# Side-chain replacements in a nanobody against a TrkA family potassium uptake protein

The target was a TrkA family potassium uptake protein from Pseudomonadota.

Target sequence: MARLFTEQFAFSKGDSVVVIGLGRFGGAVANSLMQLGHDVMGIDRDAEPVHEWADLLTHAVQADSTNAMTMRQLGVADFAHAIVGIGGDLAASLMTVMALTELEIPDIWVKAMTPQHGKIAERIGAHHIVYPEADMGERVAHLISGRMMDYIEFEDGFAIAKIHAPAATHDLTLAASAVREKFGVTVVGIKRAHEDFQHGKPNSIVRPGDLLIVSGPTKKVEAFAASGRRR

Starting nanobody sequence, numbered sequentially: EVQLLESGGGEVQPGGSLRLSCAASGFTFDDIFDSWYRQAPGKQREWVSVILKDGAIFYAESVKGRFTISRDNAKNTLYLQMSSLRAEDTAVYYCAKMAWVDGNPVAYWGQGTLVTVKP

Predicted structure:
Amino acid sequence: MARLFTEQFAFSKGDSVVVIGLGRFGGAVANSLMQLGHDVMGIDRDAEPVHEWADLLTHAVQADSTNAMTMRQLGVADFAHAIVGIGGDLAASLMTVMALTELEIPDIWVKAMTPQHGKIAERIGAHHIVYPEADMGERVAHLISGRMMDYIEFEDGFAIAKIHAPAATHDLTLAASAVREKFGVTVVGIKRAHEDFQHGKPNSIVRPGDLLIVSGPTKKVEAFAASGRRR
Amino acid sequence: EVQLLESGGGEVQPGGSLRLSCAASGFTFDDIFDSWYRQAPGKQREWVSVILKDGAIFYAESVKGRFTISRDNAKNTLYLQMSSLRAEDTAVYYCAKMAWVDGNPVAYWGQGTLVTVKP
């Protein structure tokens, strides 16, 4: 932590963010950024979304984001981050990315409607591509299947996941269940109903109904999560 | 003055083929990309295909394998070869050229050419 709490968090929160396209995705992002303490400019070509957000954002502007001169006149060139949440109009999305690259915005995020949209946007200068529907669909499928409740996968196939405690761990200490030796994963935390997450210790007892935070190679984490399904 | 003129539209039976052309006049520019869009009656305009400055080509999933985009820089013309046409391909087809003009991305749109696939 190179900086302190208030002034160093102000270092983080001092960045202004422009959100282009105030539909469902863009509006949700803009609202969350405001809650995190950022200044947010919302831009939409339609007046209705701008009116809807006018009192909820730092600034909401009706403008054509595909015009770099207009964007420069609005002061967008001074922003460190931009999110393009334009849906349903590929040309407008891509032209907005091009306008933002002309303004030299260092961190451009794009909501992609299709894999092709994302690939094109990346080749023309977007730094991050988000596929909200596909990503949430995959997450829902994992939840319905009962395998994992949440997970984050890092490079080289390493994951951290929240899972239902498998039967092999029930009513045993973590040491007795030998999770690392048997499954090749580490139990980082235990969440019991009505309690906060606690770090896992060798003498921690896992009960039926507990949630575990586990880390390890993705395939081993998946196998551990699935280990009680047939039993 | 820059103009884009589409041609090659018309009526065709299901399974038929058409070749659309988009003649550009008044330039060669520092192009960014060339694309085809279409708009069915009562629907929003949708992207069909793009060819980037570096030659990379992408298609909408609904037309992939049936449509081929190409360009002839000597004739300053963009093409869309359409085959295996279906009723849902009925639309006004537009070409679009995005180019840098005075440091800004500018989109030029044609007036459109109607393609009708008869039932």
């Amino acid at each position: 932590m190179a900086r302190l709490f208030t002034e160093q968090f102000a270092f983080s929160k001092g960045d202004s963010v422009v959100v282009i396209g105030l539909g469902r995705f863009g509006g949700a992002v803009a609202n969350s950024l405001m809650q995190l303490g950022h200044d947010v400019m919302g831009i939409d070509r339609d007046a209705e979304p701008v009116h809807e957000w006018a009192d909820l954002l730092t600034h909401a502007v009706q403008a054509d984001s595909t015009n770099a001169m207009t964007m420069r006149q609005l002061g967008v060139a001074d922003f460190a981050h931009a999110i393009v949440g334009i849906g349903g109009d590929l040309a407008a999305s891509l032209m907005t990315v091009m306008a933002l690259t002309e303004l030299e915005i260092p961190d451009i995020w794009v909501k992609a409607m299709t894999p092709q949209h994302g690939k094109i946007a990346e080749r023309i200068g977007a730094h991050h591509i988000v596929y909200p529907e596909a990503d949430m669909g995959e997450r829902v499928a994992h939840l319905i299947s009962g395998r994992m409740m949440d997970y984050i996968e890092f490079e080289d196939g390493f994951a951290i996941a929240k899972i239902h405690a498998p039967a092999a761990t029930h009513d045993l200490t973590l040491a007795a269940s030998a999770v690392r030796e048997k499954f090749g994963v580490t139990v980082v935390g235990i969440k019991r109903a009505h309690e906060d997450f606690q770090h896992g210790k060798p003498n921690s007892i896992v009960r039926p109904g507990d949630l575990l935070i586990v880390s390890g190679p993705t395939k081993k984490v998946e196998a551990f999560a699935a280990s009680g399904r047939r039993r | 003055e820059v103009q884009l003129l589409e041609s090659g539209g018309g009526e065709v039976q299901p399974g038929g083929s058409l070749r659309l052309s988009c003649a550009a006049s008044g330039f060669t520019f520092d192009d960014i990309f060339d694309s085809w869009y279409r708009q069915a009656p009562g629907k929003q305009r949708e992207w069909v295909s793009v060819i980037l400055k570096d030659g990379a080509i992408f298609y909408a999933e609904s037309v992939k394998g049936r449509f081929t985009i190409s360009r002839d820089n000597a004739k300053n013309t963009l093409y869309l070869q359409m085959s295996s046409l279906r009723a849902e391909d009925t639309a006004v087809y537009y070409c679009a050229k995005m180019a840098w003009v005075d440091g800004n991305p500018v989109a030029y749109w044609g007036q459109g050419t109607l393609v009708t696939v008869k039932p």

Every structure and every effect on binding described here came from computation, and none was measured in an experiment.

## M98->H

The first candidate replaced M98, in the binder's CDR3 loop, with histidine. The methionine had rested against target M95 and M98, both in a helix (each chain happened to have a methionine at position 98).

The modelled interaction was essentially unchanged. Histidine kept the contact with target M95 and gave up the one with target M98, which suggested that this position did not need to reach both. The starting design remained the parent, the best design so far and the basis for the next candidate.

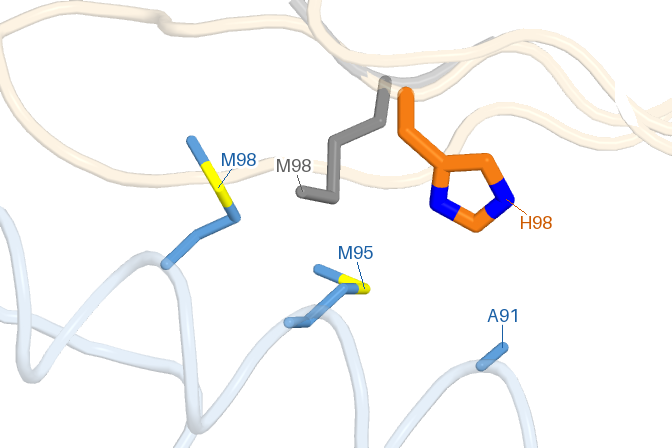
Binder M98->H near target A91, M95 and M98, with the old side chain in gray, the new one in orange and target residues in blue. Dashes in these pictures mark polar contacts in a single prediction; only those that persist from model to model count as bonds in the text.

## F58->L

In the binder's CDR2, F58 lay against target K119, I120 and R123. This candidate exchanged its aromatic ring for the branched side chain of leucine.

The replacement was computed to be strongly unfavorable and was dropped. The nanobody could no longer be placed reliably on the target, so there were no new contacts to interpret. A flat ring can cover both an isoleucine and the hydrocarbon stems of lysine and arginine, and leucine probably lacked the breadth to do so.

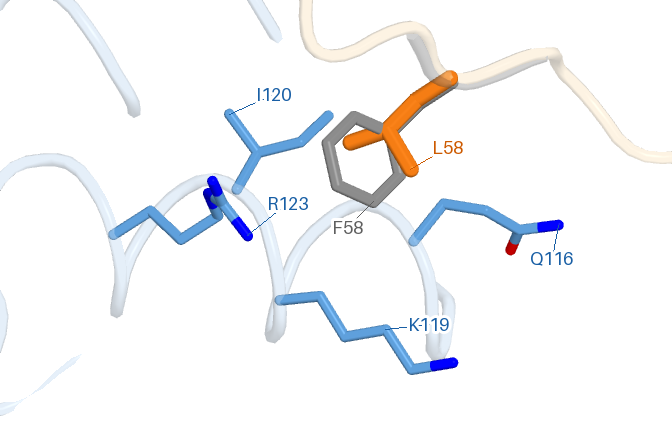
Binder F58->L, laid onto the parent's pose, with target Q116, K119, I120 and R123.

## F33->V

Binder F33, in CDR1, contacted target L94. It was replaced with valine, which is also hydrophobic but much smaller.

The modelled interaction got stronger, and this candidate became the parent. V33 itself only grazed target I124, but contacts appeared in CDR3: binder M98 met target A91, and binder P105 met target M95. One plausible reading was that the bulky ring had kept neighboring residues from settling against the target.

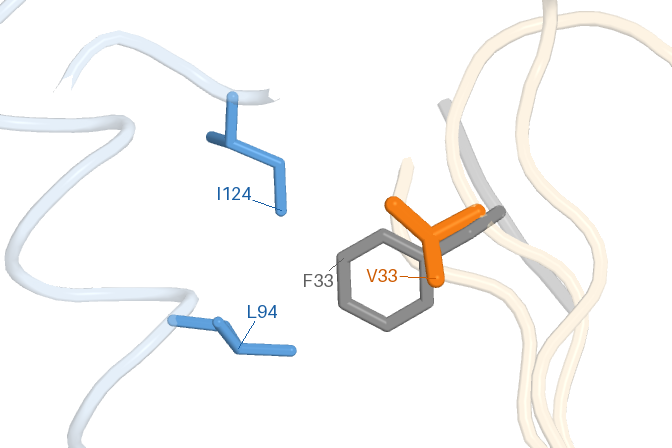
Binder F33->V with target L94 and I124.

## A107->W

With V33 now in place, binder A107 in CDR3 was changed to tryptophan. The alanine's methyl group had sat against target M95.

The modelled interaction became far weaker, and alanine stayed. No dependable arrangement of the complex emerged. Aromatic rings often pair well with methionine, but a site that a methyl group already reached may have had too little room for an indole.

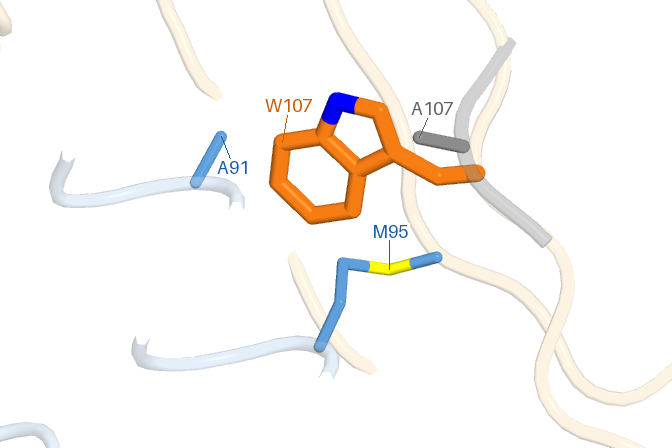
Binder A107->W, superimposed on the parent's pose, with target A91 and M95.

## P105->L

Leucine took the place of binder P105, a CDR3 residue that touched target M95, M98 and A99 in the parent.

This change was computed to be unfavorable and was not kept. L105 still reached target M95 and M98 but lost A99. New contacts elsewhere, from binder V33 to target M98 and from binder W100 to target A68, did not compensate. Proline restricts the backbone as well as offering a compact nonpolar surface, so it may have held the loop in a shape suited to this helix.

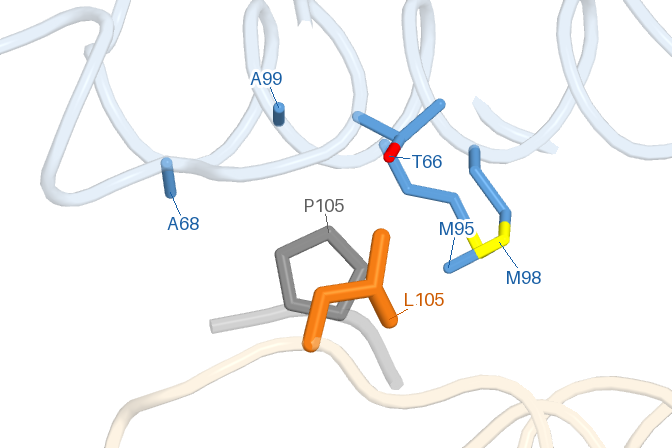
Binder P105->L with target T66, A68, M95, M98 and A99.

## L52->R

Binder L52, in CDR2, leaned on target R123. This candidate put a positively charged arginine there.

The result was a much weaker modelled interaction, so the parent kept leucine. The candidate's position on the target was too uncertain for contacts to be assigned. Charge repulsion was a likely cause, since the new arginine would have sat beside target R123, where it might also have disturbed that residue's salt bridge with binder D54.

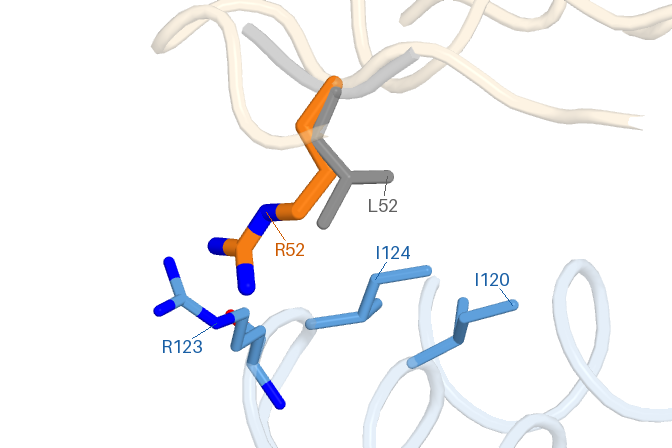
Binder L52->R, laid onto the parent's pose, with target I120, R123 and I124.

## F58->N

Binder F58, whose ring covered target K119, I120 and R123, was next replaced with asparagine.

Asparagine was computed to be highly unfavorable and was discarded. As with leucine, the prediction gave no trustworthy placement of the nanobody. A short, polar amide was presumably a poor substitute for a broad nonpolar face over target I120.

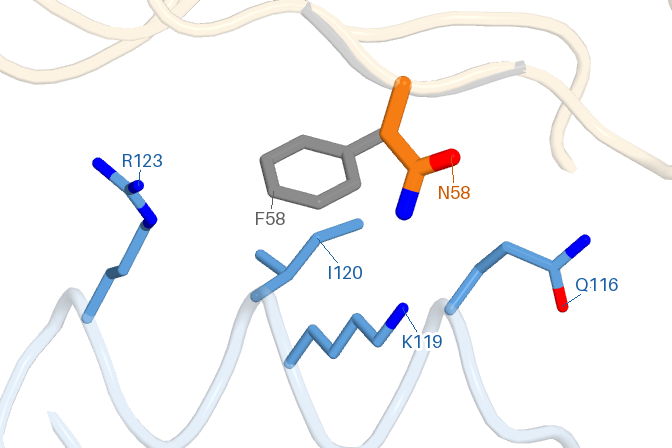
Binder F58->N, overlaid on the parent's pose, with target Q116, K119, I120 and R123.

## F58->Y

Another candidate changed binder F58 to tyrosine, adding a hydroxyl to the ring that lay across target K119, I120 and R123.

The modelled interaction held about level, and the parent was retained. Y58 touched the same target residues as phenylalanine. Set beside leucine and asparagine, this pointed to the aromatic ring as the important feature, with the hydroxyl tolerated but bringing no evident benefit.

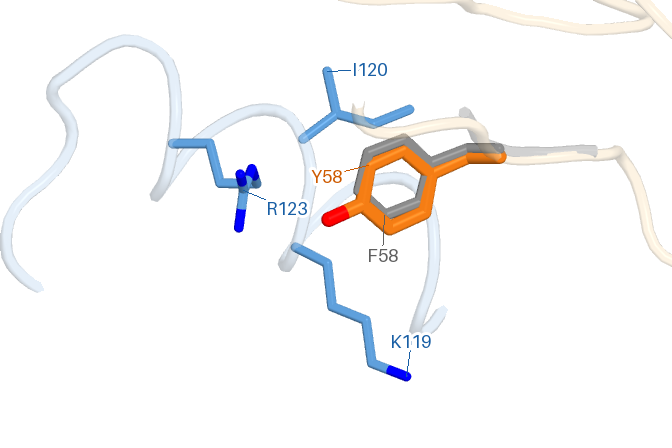
Binder F58->Y with target K119, I120 and R123.

## F58->G

Replacing binder F58 with glycine removed the whole side chain that had contacted target K119, I120 and R123.

The modelled interaction weakened sharply, and F58 stayed. The complex could not be predicted with any certainty. Glycine may have loosened the backbone, but loss of the ring was the simpler explanation, because it accounted for leucine and asparagine too.

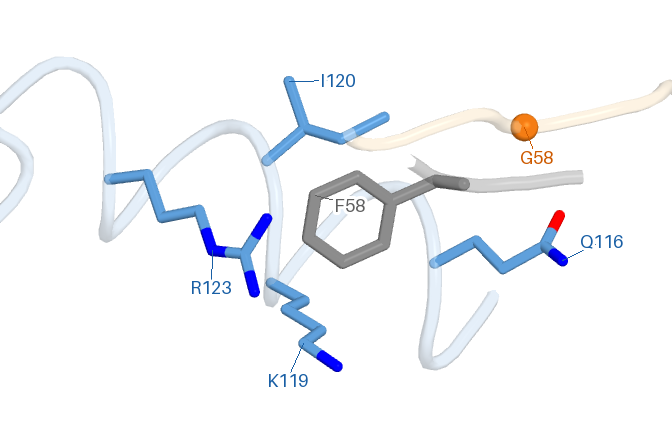
Binder F58->G, placed on the parent's pose, with target Q116, K119, I120 and R123.

## Y59->H

The neighboring CDR2 residue, binder Y59, only brushed target Q116 in the parent. It was replaced with histidine.

The change was computed to be roughly neutral and was not carried forward. H59 formed a hydrogen bond to target Q116 through its own backbone. Such a bond does not require a particular side chain, which could explain why exchanging the rings mattered so little.

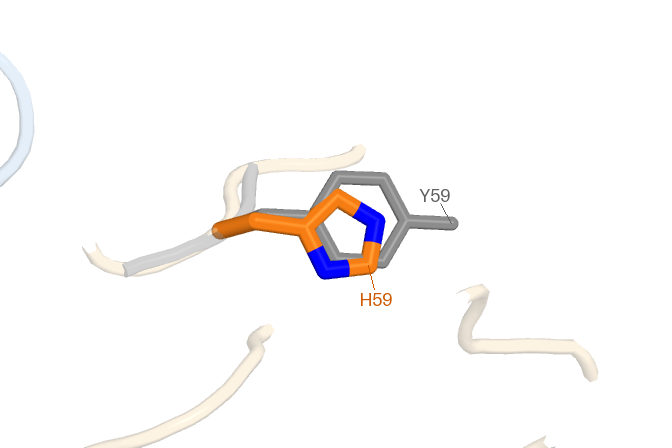
Binder Y59->H, with no target residue close enough to be drawn.

## A107->T

This candidate replaced binder A107, which abutted target M95, with threonine, a somewhat larger residue carrying a hydroxyl.

The modelled interaction got weaker, leaving the parent as it was. T107 still touched target M95, but binder P105 no longer did. Farther away, binder W47 lost target I120, and binder F58 lost target R123 while gaining Q116. These scattered changes suggested that making room for a branched side chain had shifted the nanobody on the target.

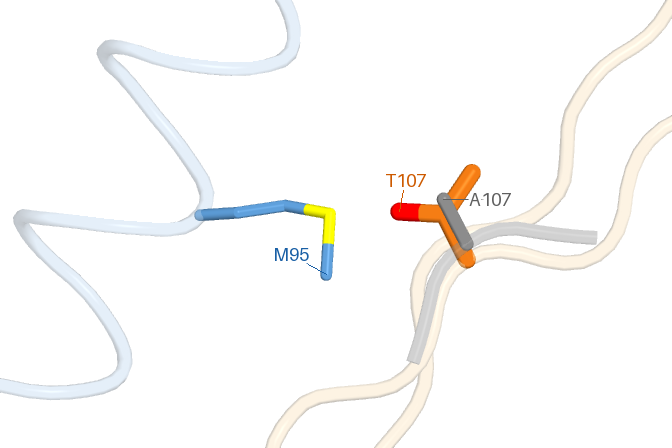
Binder A107->T with target M95.

## W100->H

In CDR3, binder W100 rested on target M98 and E102. Histidine put a smaller, more polar ring in its place.

There was little difference in the modelled interaction, and the parent kept tryptophan. H100 made only glancing contact with target M98 and E102, and the hydrogen bond from binder Y37 to the backbone of target A91 disappeared. Apparently neither that bond nor the full bulk of the tryptophan was essential.

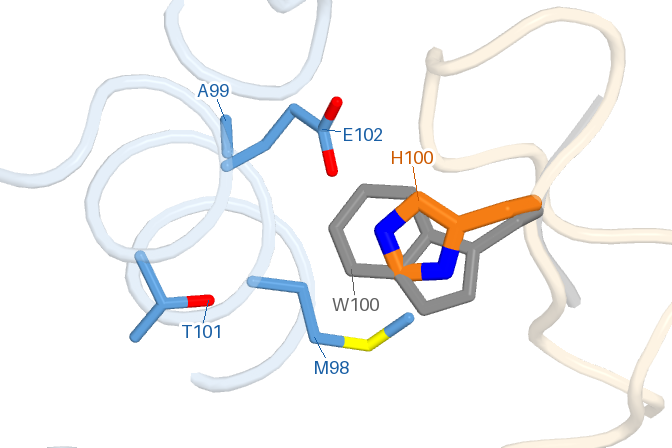
Binder W100->H with target M98, A99, T101 and E102.

## A107->F

Phenylalanine was then tried in place of binder A107, the small residue next to target M95.

It was computed to be unfavorable and was set aside. F107 reached target A91 as well as M95, but binder M98 and W109 lost their contacts with A91, and binder Y37 lost its hydrogen bond to that residue's backbone. The ring seemed to have crowded out its neighbors. Together with threonine and tryptophan, it suggested that space at this position was limited.

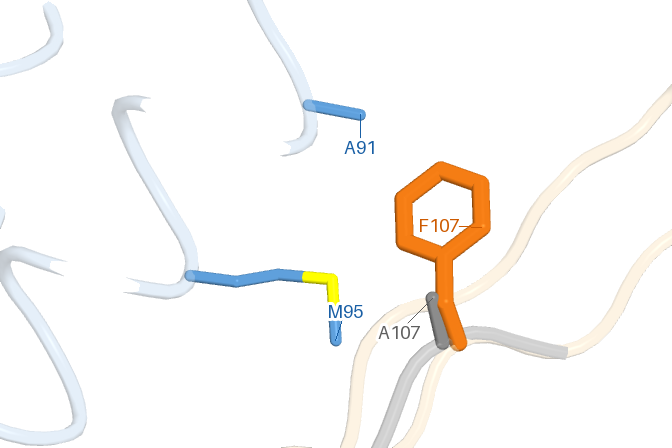
Binder A107->F with target A91 and M95.

## D31->V

Binder D31, in CDR1, had no consistent contact with the target. Its replacement with valine exchanged a negative charge for a small hydrophobic group.

The modelled interaction got stronger, and this candidate became the parent. V31 made no lasting contact either, while binder Y37 lost its hydrogen bond to the backbone of target A91 and binder M98 lost touch with target M98. The contacts did not explain the gain. An effect on loop shape or overall charge was possible but untested.

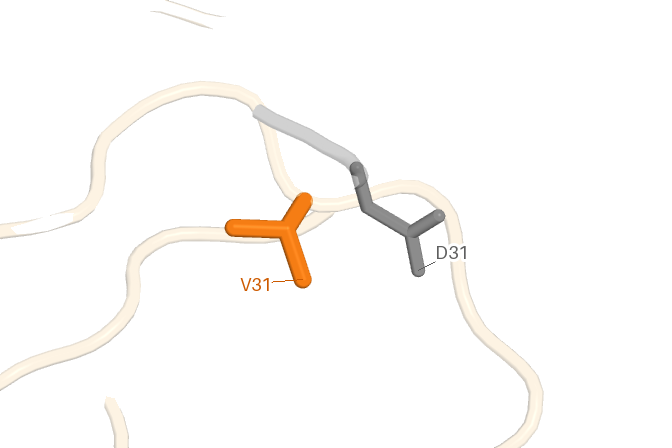
Binder D31->V, with no target residue near enough to be shown.

## The final design

The best design overall carried D31->V/F33->V. Its modelled interaction was far stronger than that of the starting nanobody, and its interface was predicted with confidence.

Final sequence: EVQLLESGGGEVQPGGSLRLSCAASGFTFDVIVDSWYRQAPGKQREWVSVILKDGAIFYAESVKGRFTISRDNAKNTLYLQMSSLRAEDTAVYYCAKMAWVDGNPVAYWGQGTLVTVKP

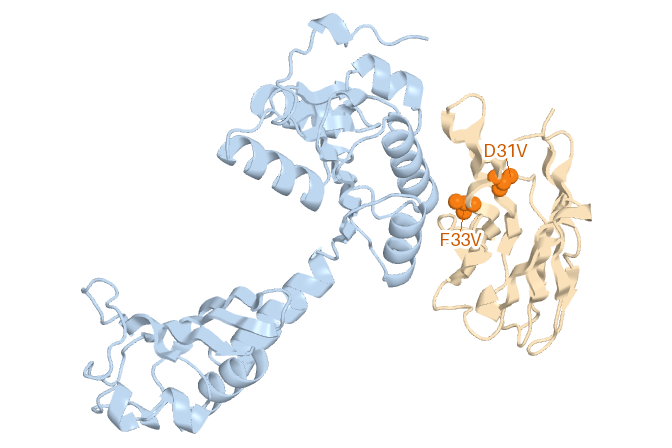
The whole final complex, with the target in pale blue, the binder in pale orange and the side chains from D31->V/F33->V as orange spheres.

## What the predictions favored against this target

The predictions favored a binder that covered two largely helical patches. On the first, binder W47, V50 and F58 gathered around target I120, while binder L52, A56 and F58 lay against target R123 and binder D54 formed a salt bridge with it. Binder E61 and the backbone of Y59 hydrogen-bonded to target Q116. Position 58 called for an aromatic ring, either phenylalanine or tyrosine, and position 52 strongly preferred leucine to arginine.

The second patch centered on target M95 and M98 and was covered by binder I32, M98, W100, P105 and A107, with binder N104 hydrogen-bonding to the backbone of target A68 and M69. Compact residues fared best at binder positions 105 and 107, namely proline and alanine, whereas positions 98 and 100 each tolerated histidine. In CDR1, valine was favored at 31 and 33, although neither was a main point of contact. Contact residues that were never varied, including binder W47 and D54, had roles inferred from the structure alone.

The changes to avoid in the binder, according to the predictions, were removing the ring at 58, placing a positive charge at 52, exchanging the proline at 105 for leucine and enlarging the side chain at 107.